A binder at this site has two kinds of chemistry to satisfy. Aliphatic and aromatic side chains, mostly on strands, lie beside loops rich in serine and charged residues, so burying the greasy surface risks stripping water from polar groups without giving them new partners. The target is a Methylophaga protein containing a GreA/GreB transcription elongation factor C-terminal domain, and the binder is a nanobody. All structures and binding outcomes here are computational estimates, and none has been measured.

Target sequence: MQTTSAFWFFIYVEVISVTIQPDIIISSLDLERLEALLGSFSAFNTLSNLNLEEELERATVVDSRHVPENVVSMNSTVQLSLSSSEAPFYVTLVYPKDVREDGSTLSILSPIGTALLGMKQGDEIYWPNPGGKNIKVRIENILYQPERSGDYHR

Starting nanobody: QVQLVETGGGLVQAGGSLRLSCAASGNDVEIAKMGWFRQAPGKQRELVAAIGILDDIYYADSVKGRFTISRDNTKGSVYLQMNSLKPEDTAVYYCAARDMRSKTYEYDYWGRGTQVTVSS

Predicted structure:
Amino acid sequence: MQTTSAFWFFIYVEVISVTIQPDIIISSLDLERLEALLGSFSAFNTLSNLNLEEELERATVVDSRHVPENVVSMNSTVQLSLSSSEAPFYVTLVYPKDVREDGSTLSILSPIGTALLGMKQGDEIYWPNPGGKNIKVRIENILYQPERSGDYHR
Amino acid sequence: QVQLVETGGGLVQAGGSLRLSCAASGNDVEIAKMGWFRQAPGKQRELVAAIGILDDIYYADSVKGRFTISRDNTKGSVYLQMNSLKPEDTAVYYCAARDMRSKTYEYDYWGRGTQVTVSS
């Protein structure tokens, strides 16, 4: 029983340590939508929501036209490499309402989704893998970013 | 090769609960995603829930709030806790896994299935 609690605490500390150190750049539009999402009373009851809230509190907010092209924003499609896989991993970072069953999307409310927001192309994080080696997750490419494509209302 | 064995199916009254387990056996294979599918007679197989290696979770709309997927990475097992069961949940439930080396989003390994029957 105690091992389960210690296990989740250990994972939380490692993810928080990697994710919360860099200040991120986000658009004012993404911030507004994310704050509305988190404004629900029930949204503050999960560990992922707390991490996202803290990340947004430290964020540098810019107009959508000024979001750097190499930054993962909401609705960006990214190519990830995982140290445990030879195949590339493609996902789109989405709001919960846009999650698809085929596995092509990642919710912003998931722990990995929170970690990806605001990361730059070439950035890495270490993802805990109990019972095995931690997984290195690298952003290899941002295939689509709404702001880079001029889709400022996406 | 990976073999998947489901357990925990059975007969239960509406409103009841069941916990399905899927044990994976086989060496030298890392799993990218594990999922539970179900197929009722005369219907197509549908994805019920899935959990990926990055702890990304999906639920079908018909089971959200009632079913919970989880895994134990040390045992290579996945579980489906099914609460507030309805007659519409009656189906054969299949565990499936996608190999980390797979080049598609399709599932590579499938269990034989376990029957879940929810009586009204």

Numbering runs sequentially along each chain, without an antibody scheme. Substitutions are always in the nanobody, and each candidate is built on and compared with the running best, initially the starting sequence.

## Candidate 1

Leu54Phe+Tyr58Leu+Met100Ile is predicted to bind more weakly than the start. In the starting nanobody, Leu54 of CDR2 sits among the target's Leu82, Phe89, Ile112 and Trp127. Tyr58 lies against the target's Arg100 and Glu101, and Met100 of CDR3 touches its Ser85. The candidate has no reliable pose, so contacts cannot explain the loss.

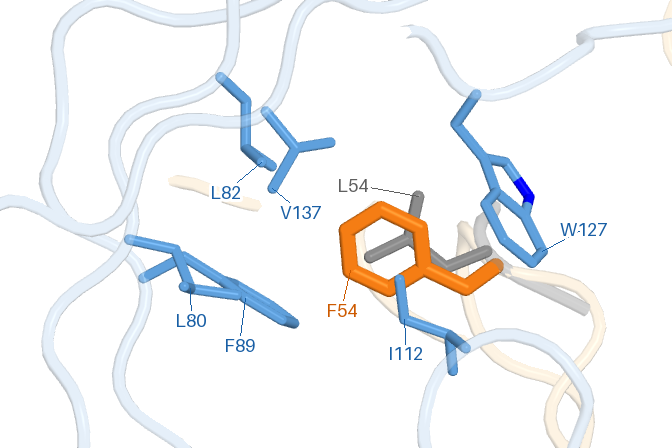
Leu54Phe near the target's Leu82, Phe89, Ile112 and Trp127, with the old side chain gray, the new one orange and target residues blue. These views use one predicted model apiece and draw its polar contacts as dashes; the text follows the consensus of the predictions, so the two can differ.

## Candidate 2

With Lys33Arg+Leu54Phe+Tyr58Leu, predicted binding is far tighter, and this becomes the running best. Phe54 keeps the leucine's partners and also reaches the target's Leu80, Leu106 and Val137, plausibly filling the hydrophobic patch better. In CDR1, Arg33 rests against the target's Gly103, which lysine only grazed, while Leu58 retains only the target's Glu101.

Candidate 1 shares both CDR2 substitutions, so the difference between the two lies in gaining Arg33, keeping Met100, or both.

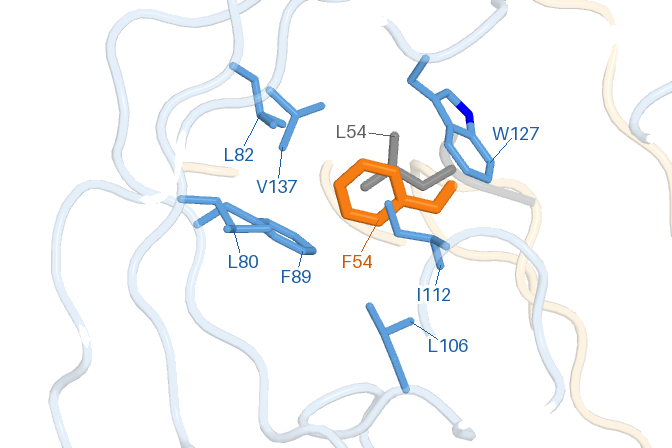
Leu54Phe with the target's Leu80, Leu82, Phe89, Leu106, Ile112, Trp127 and Val137.

## Candidate 3

Arg33Ile+Arg98Gln+Tyr105Leu is predicted to bind much more weakly. In the running best, Arg33 meets the target's Gly103, while in CDR3 Arg98 hydrogen-bonds to the backbone of the target's Asp102 and Tyr105 lies against its Asp102 and Ser104. No dependable pose emerges, but removing two positive charges beside an acidic loop is a plausible cost.

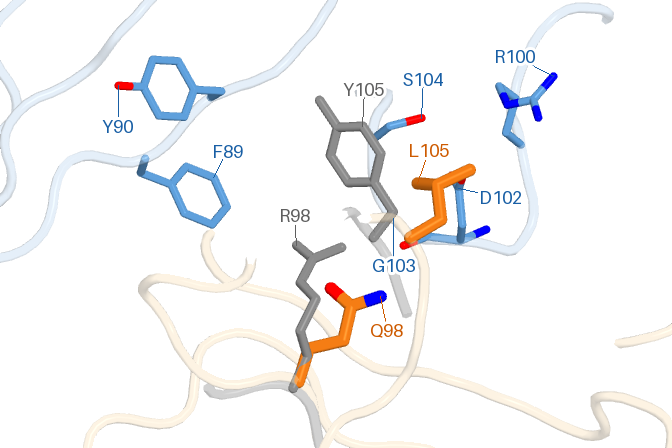
Tyr105Leu and Arg98Gln laid onto the earlier pose, near the target's Asp102, Gly103 and Ser104.

## Candidate 4

Asp55Gln+Arg101Leu weakens predicted binding. Neither aspartate nor glutamine at CDR2 position 55 holds a lasting contact, and Leu101 in CDR3 settles against the target's Ala87, which arginine only brushed. The contacts do not explain this result, and a closer touch need not mean a better design.

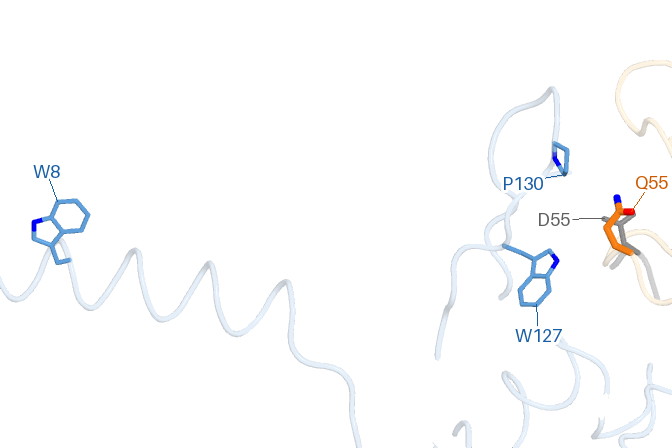
Asp55Gln with the target's Trp8, Trp127 and Pro130.

## Candidate 5

Ile31Phe+Asp55Asn+Met100Ile is predicted to bind more tightly and is carried forward. Ile31 in CDR1 had no stable partner, whereas Phe31 reaches the target's Leu82 and Ser85, perhaps extending the buried surface. Ile100 lies against the target's Phe89, as methionine did, and position 55 remains unengaged.

Elsewhere, Arg33 gains a hydrogen bond to the target's Glu101 backbone, and the nanobody's Glu30 switches its bond from the target's Ser85 to Ser84. No single substitution can be credited, but Met100Ile, also in candidate 1, is evidently acceptable in this setting.

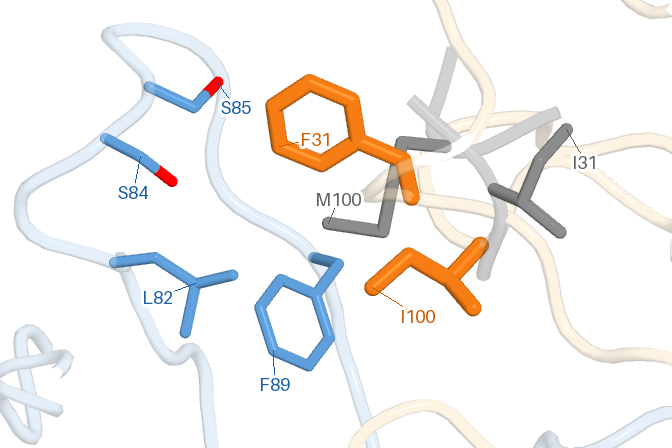
Met100Ile and Ile31Phe, with the old binder laid onto the new pose, near the target's Leu82, Ser84, Ser85 and Phe89.

## Candidate 6

Predicted binding is far weaker with Phe54Gly+Asp56Leu+Tyr107Gln. Glycine removes the ring from the hydrophobic patch, probably leaving a cavity. The candidate also replaces Asp56, which touches the target's Leu106, and Tyr107 of CDR3, which hydrogen-bonds to the target's Glu101 backbone. Without a trustworthy pose, these costs cannot be separated.

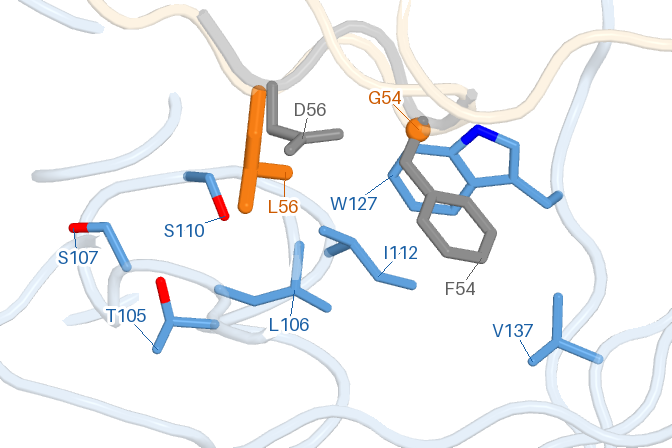
Phe54Gly and Asp56Leu laid onto the earlier pose, near the target's Leu106, Ile112, Trp127 and Val137.

## Candidate 7

Phe31Arg+Arg33Trp+Ile100Ser is expected to bind much more weakly. The model cannot place it with confidence, so the old contacts are our only guide. Charged or polar groups replace the nonpolar ones facing the target's Leu82 and Phe89, and a rigid indole may be unable to reproduce Arg33's bond to the target's Glu101 backbone.

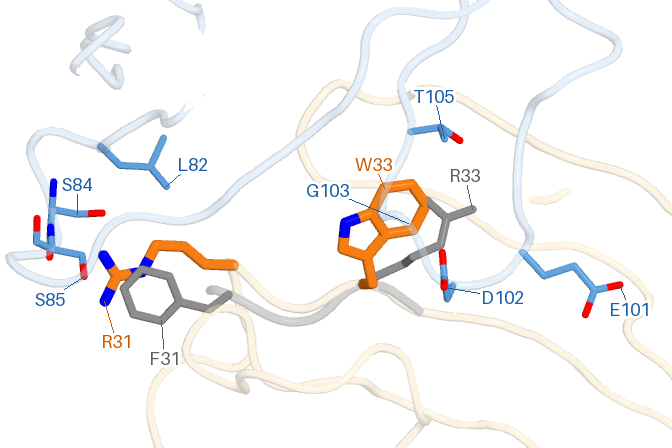
Arg33Trp and Phe31Arg laid onto the earlier pose, near the target's Leu82, Ser85, Glu101 and Gly103.

## Candidate 8

For Arg33Asp+Leu58Trp+Tyr107Arg, the prediction is much weaker binding, and the pose is uncertain. Arg33 and Tyr107 both bond to the target's Glu101 backbone, and Leu58 touches its Val99 and Glu101, so all three substitutions disturb one loop. Aspartate may be repelled by that loop's acids, and tryptophan may crowd it.

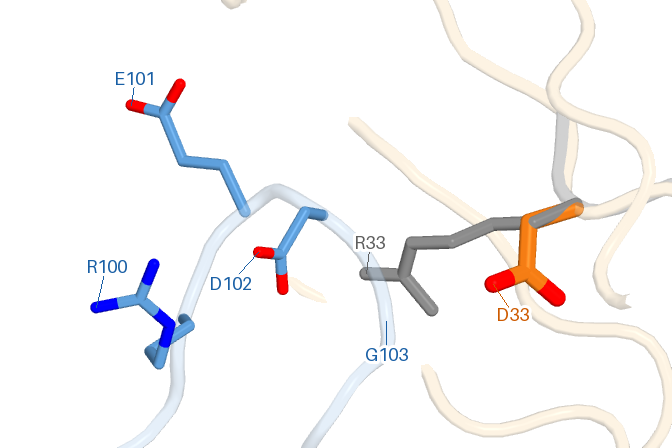
Arg33Asp laid onto the earlier pose, beside the target's Arg100, Glu101, Asp102 and Gly103.

## Candidate 9

Glu30Thr+Arg98Lys+Lys103Met is predicted to bind far more weakly. Hydrogen bonds from Glu30 to the target's Ser84 and from Arg98 to its Asp102 backbone both fade to glancing contacts, and Phe31 loses the target's Leu82 and Ser85. Met103 in CDR3 keeps lysine's contact with the target's Tyr90. Since Lys98 preserves the charge, arginine's reach and bonding geometry may be what matter.

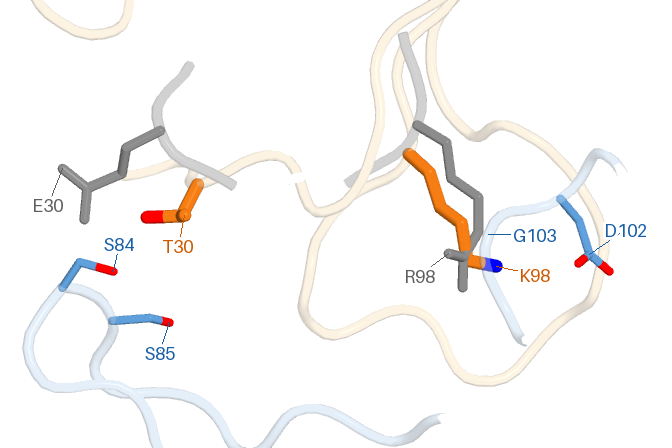
Arg98Lys and Glu30Thr with the target's Ser84, Ser85, Asp102 and Gly103.

## Candidate 10

Asp56Ser+Arg98His+Ile100Leu also leaves predicted binding far weaker, with no credible pose. Histidine is shorter than arginine and mostly neutral, so it may miss the target's Asp102 backbone. Altered fits against the target's Leu106 at position 56 and its Phe89 at position 100 could contribute too.

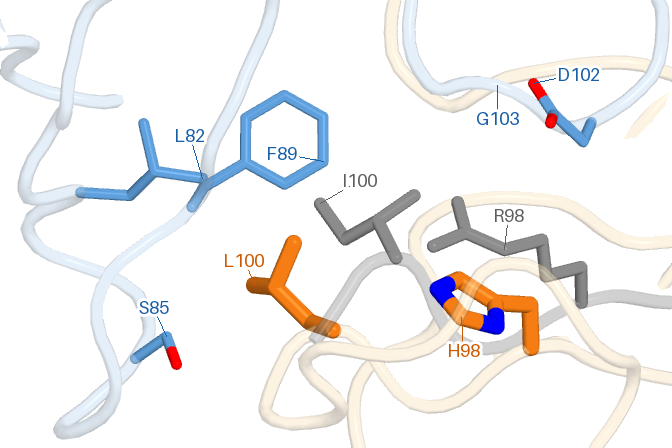
Ile100Leu and Arg98His with the target's Leu82, Phe89, Asp102 and Gly103.

## Candidate 11

The model predicts that Phe31Glu+Phe54Tyr+Tyr107Trp binds much more weakly. It finds no firm pose, though each substitution carries a chemical risk. Glu31 brings charge toward the target's Leu82, Tyr54 adds a hydroxyl within the hydrophobic patch, and Trp107 lacks the hydroxyl that likely bonds to the target's Glu101 backbone.

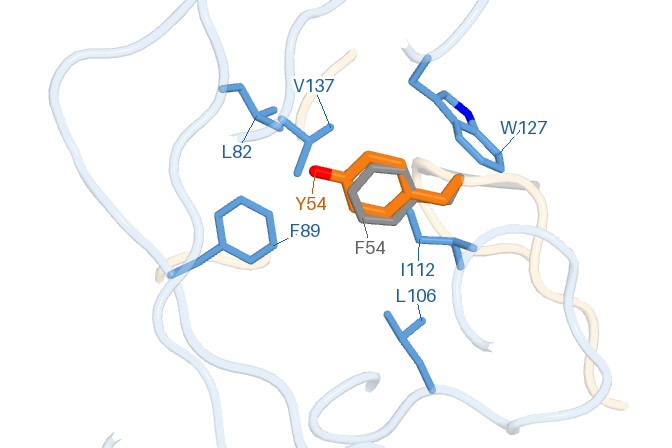
Phe54Tyr laid onto the earlier pose, among the target's Leu82, Phe89, Leu106, Ile112, Trp127 and Val137.

## Candidate 12

Phe54Val+Tyr105Thr brings a large drop in predicted binding. Both rings give way to short branched side chains. Valine probably cannot span the patch from the target's Phe89 to Trp127, and threonine would cover less of its Asp102 and Ser104, but no convincing pose is available to check this.

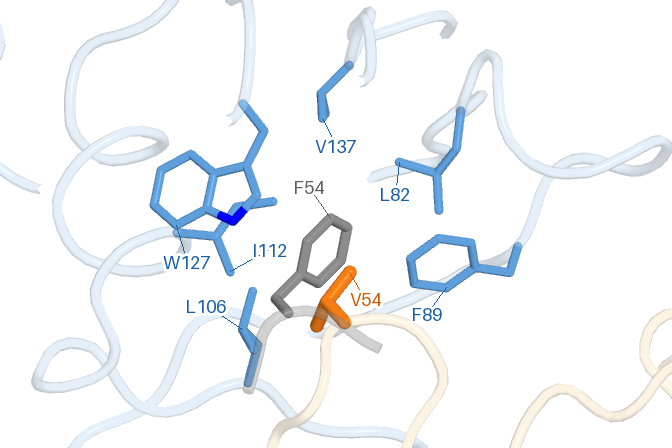
Phe54Val with the target's Leu82, Phe89, Leu106, Ile112, Trp127 and Val137.

## Candidate 13

Arg33Tyr+Ile100Val+Tyr107Phe is predicted to bind far more weakly, and its placement is unresolved. Both side chains that bond to the target's Glu101 backbone are replaced, and phenylalanine has no donor to offer. Valine also presents less surface to the target's Phe89. Conservative-looking substitutions can remove the very atoms an interface uses.

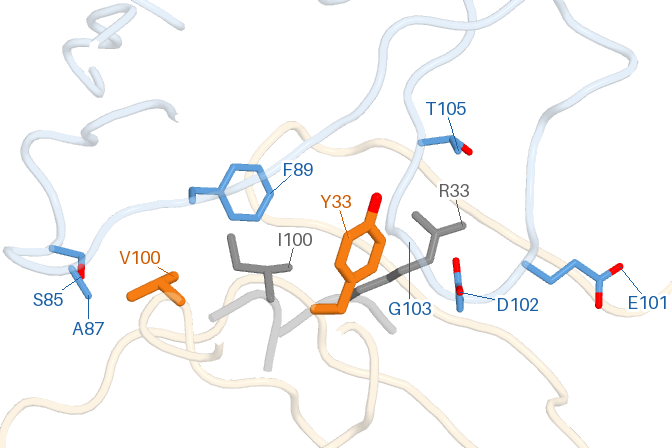
Arg33Tyr and Ile100Val with the target's Phe89, Glu101, Asp102 and Gly103.

## Candidate 14

With Glu30Leu+Phe31Thr, expected binding is much weaker. Leu30 touches the target's Ser84 but cannot hydrogen-bond to it, and Thr31 loses the ring's hold on the target's Leu82 and Ser85. The unchanged Arg33 and Tyr107 also lose their bonds to the target's Glu101 backbone, suggesting that this part of CDR1 helps seat the whole nanobody.

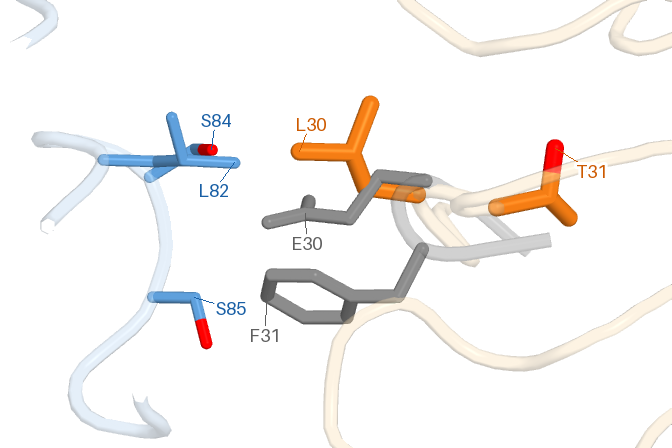
Phe31Thr and Glu30Leu with the target's Leu82, Ser84 and Ser85.

## Candidate 15

Ala32Leu+Lys103Leu is predicted to bind more tightly and becomes the running best. Position 32 in CDR1 has no consistent target contact before or after, and Leu103 meets the target's Tyr90, as lysine did. Leucine may suit that ring better, but the contacts do not clearly explain the gain. Glu30 even loses its bond to the target's Ser84, so that bond appears dispensable.

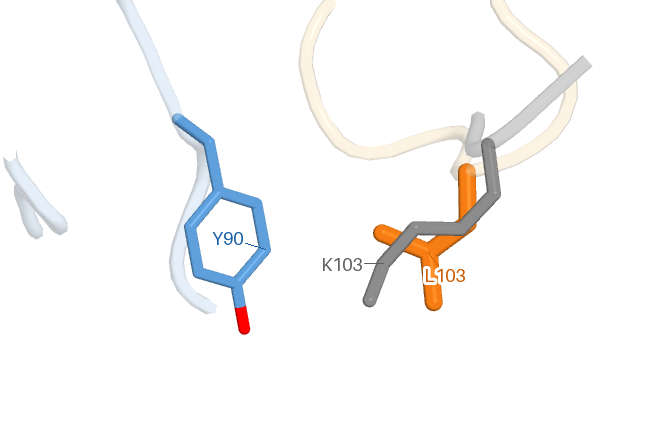
Lys103Leu beside the target's Tyr90.

## Candidate 16

Phe31Ala+Asp56Tyr+Leu58Asn is predicted to bind much more weakly, without a well-defined pose. Alanine gives up the ring lying against the target's Leu82, Ser84 and Ser85. Tyr56 may crowd the target's Leu106, while Asn58 offers a polar amide where leucine met the target's Val99 and Glu101.

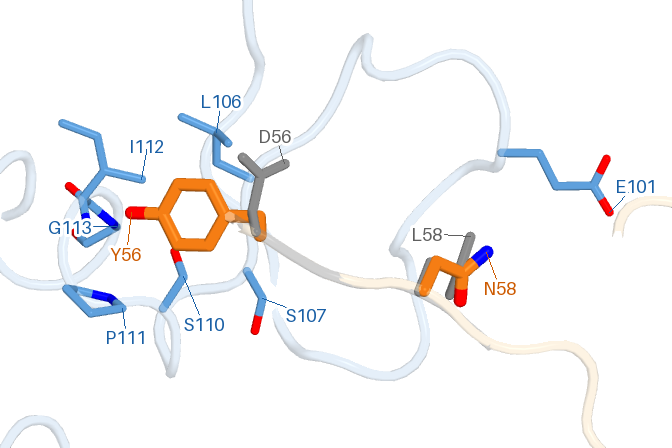
Asp56Tyr and Leu58Asn laid onto the earlier pose, near the target's Glu101, Leu106 and Ile112.

## What the target asks of a binder

The best design overall is candidate 15, which has a confidently modelled interface and is predicted to bind far more tightly than the start. It carries Ile31Phe+Ala32Leu+Lys33Arg+Leu54Phe+Asp55Asn+Tyr58Leu+Met100Ile+Lys103Leu.

Final nanobody: QVQLVETGGGLVQAGGSLRLSCAASGNDVEFLRMGWFRQAPGKQRELVAAIGIFNDILYADSVKGRFTISRDNTKGSVYLQMNSLKPEDTAVYYCAARDIRSLTYEYDYWGRGTQVTVSS

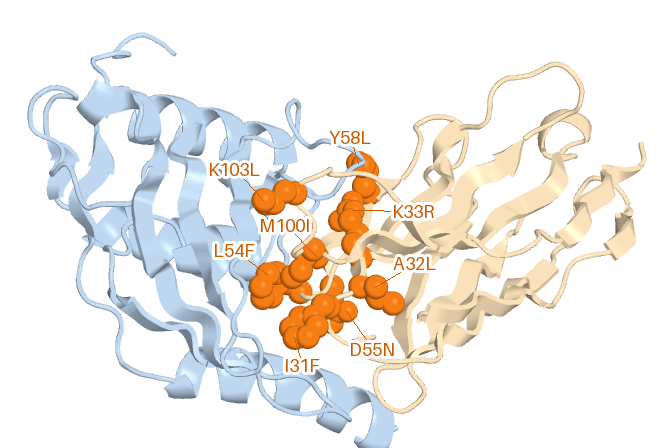
The whole final complex, with the target pale blue, the binder pale orange and side chains that differ from the start as orange spheres.

Because substitutions came in groups, the preference at any one position is an inference. On the nonpolar surface, the predictions favor Phe54 against the target's Phe89, Ile112, Trp127 and Val137, with Phe31 and Ile53 at its Leu82, Ile100 at its Phe89 and Leu103 at its Tyr90.

Along the acidic loop, they favor hydrogen-bond donors that reach the backbone: Arg33 and Tyr107 for the target's Glu101, and Arg98 for its Asp102. The nanobody's Asp56, Leu58 and Tyr105 add neighboring contacts, while its Arg101 bonds to the target's Ser85 and its framework Asn73 to the target's Asn129.

The predictions argue against small or polar residues at nanobody positions 31 and 54, and against replacing Arg33, Arg98 or Tyr107, even with close relatives. They favor well-fitted hydrophobic side chains on the greasy patch, flanked by long donors that satisfy the loop's backbone.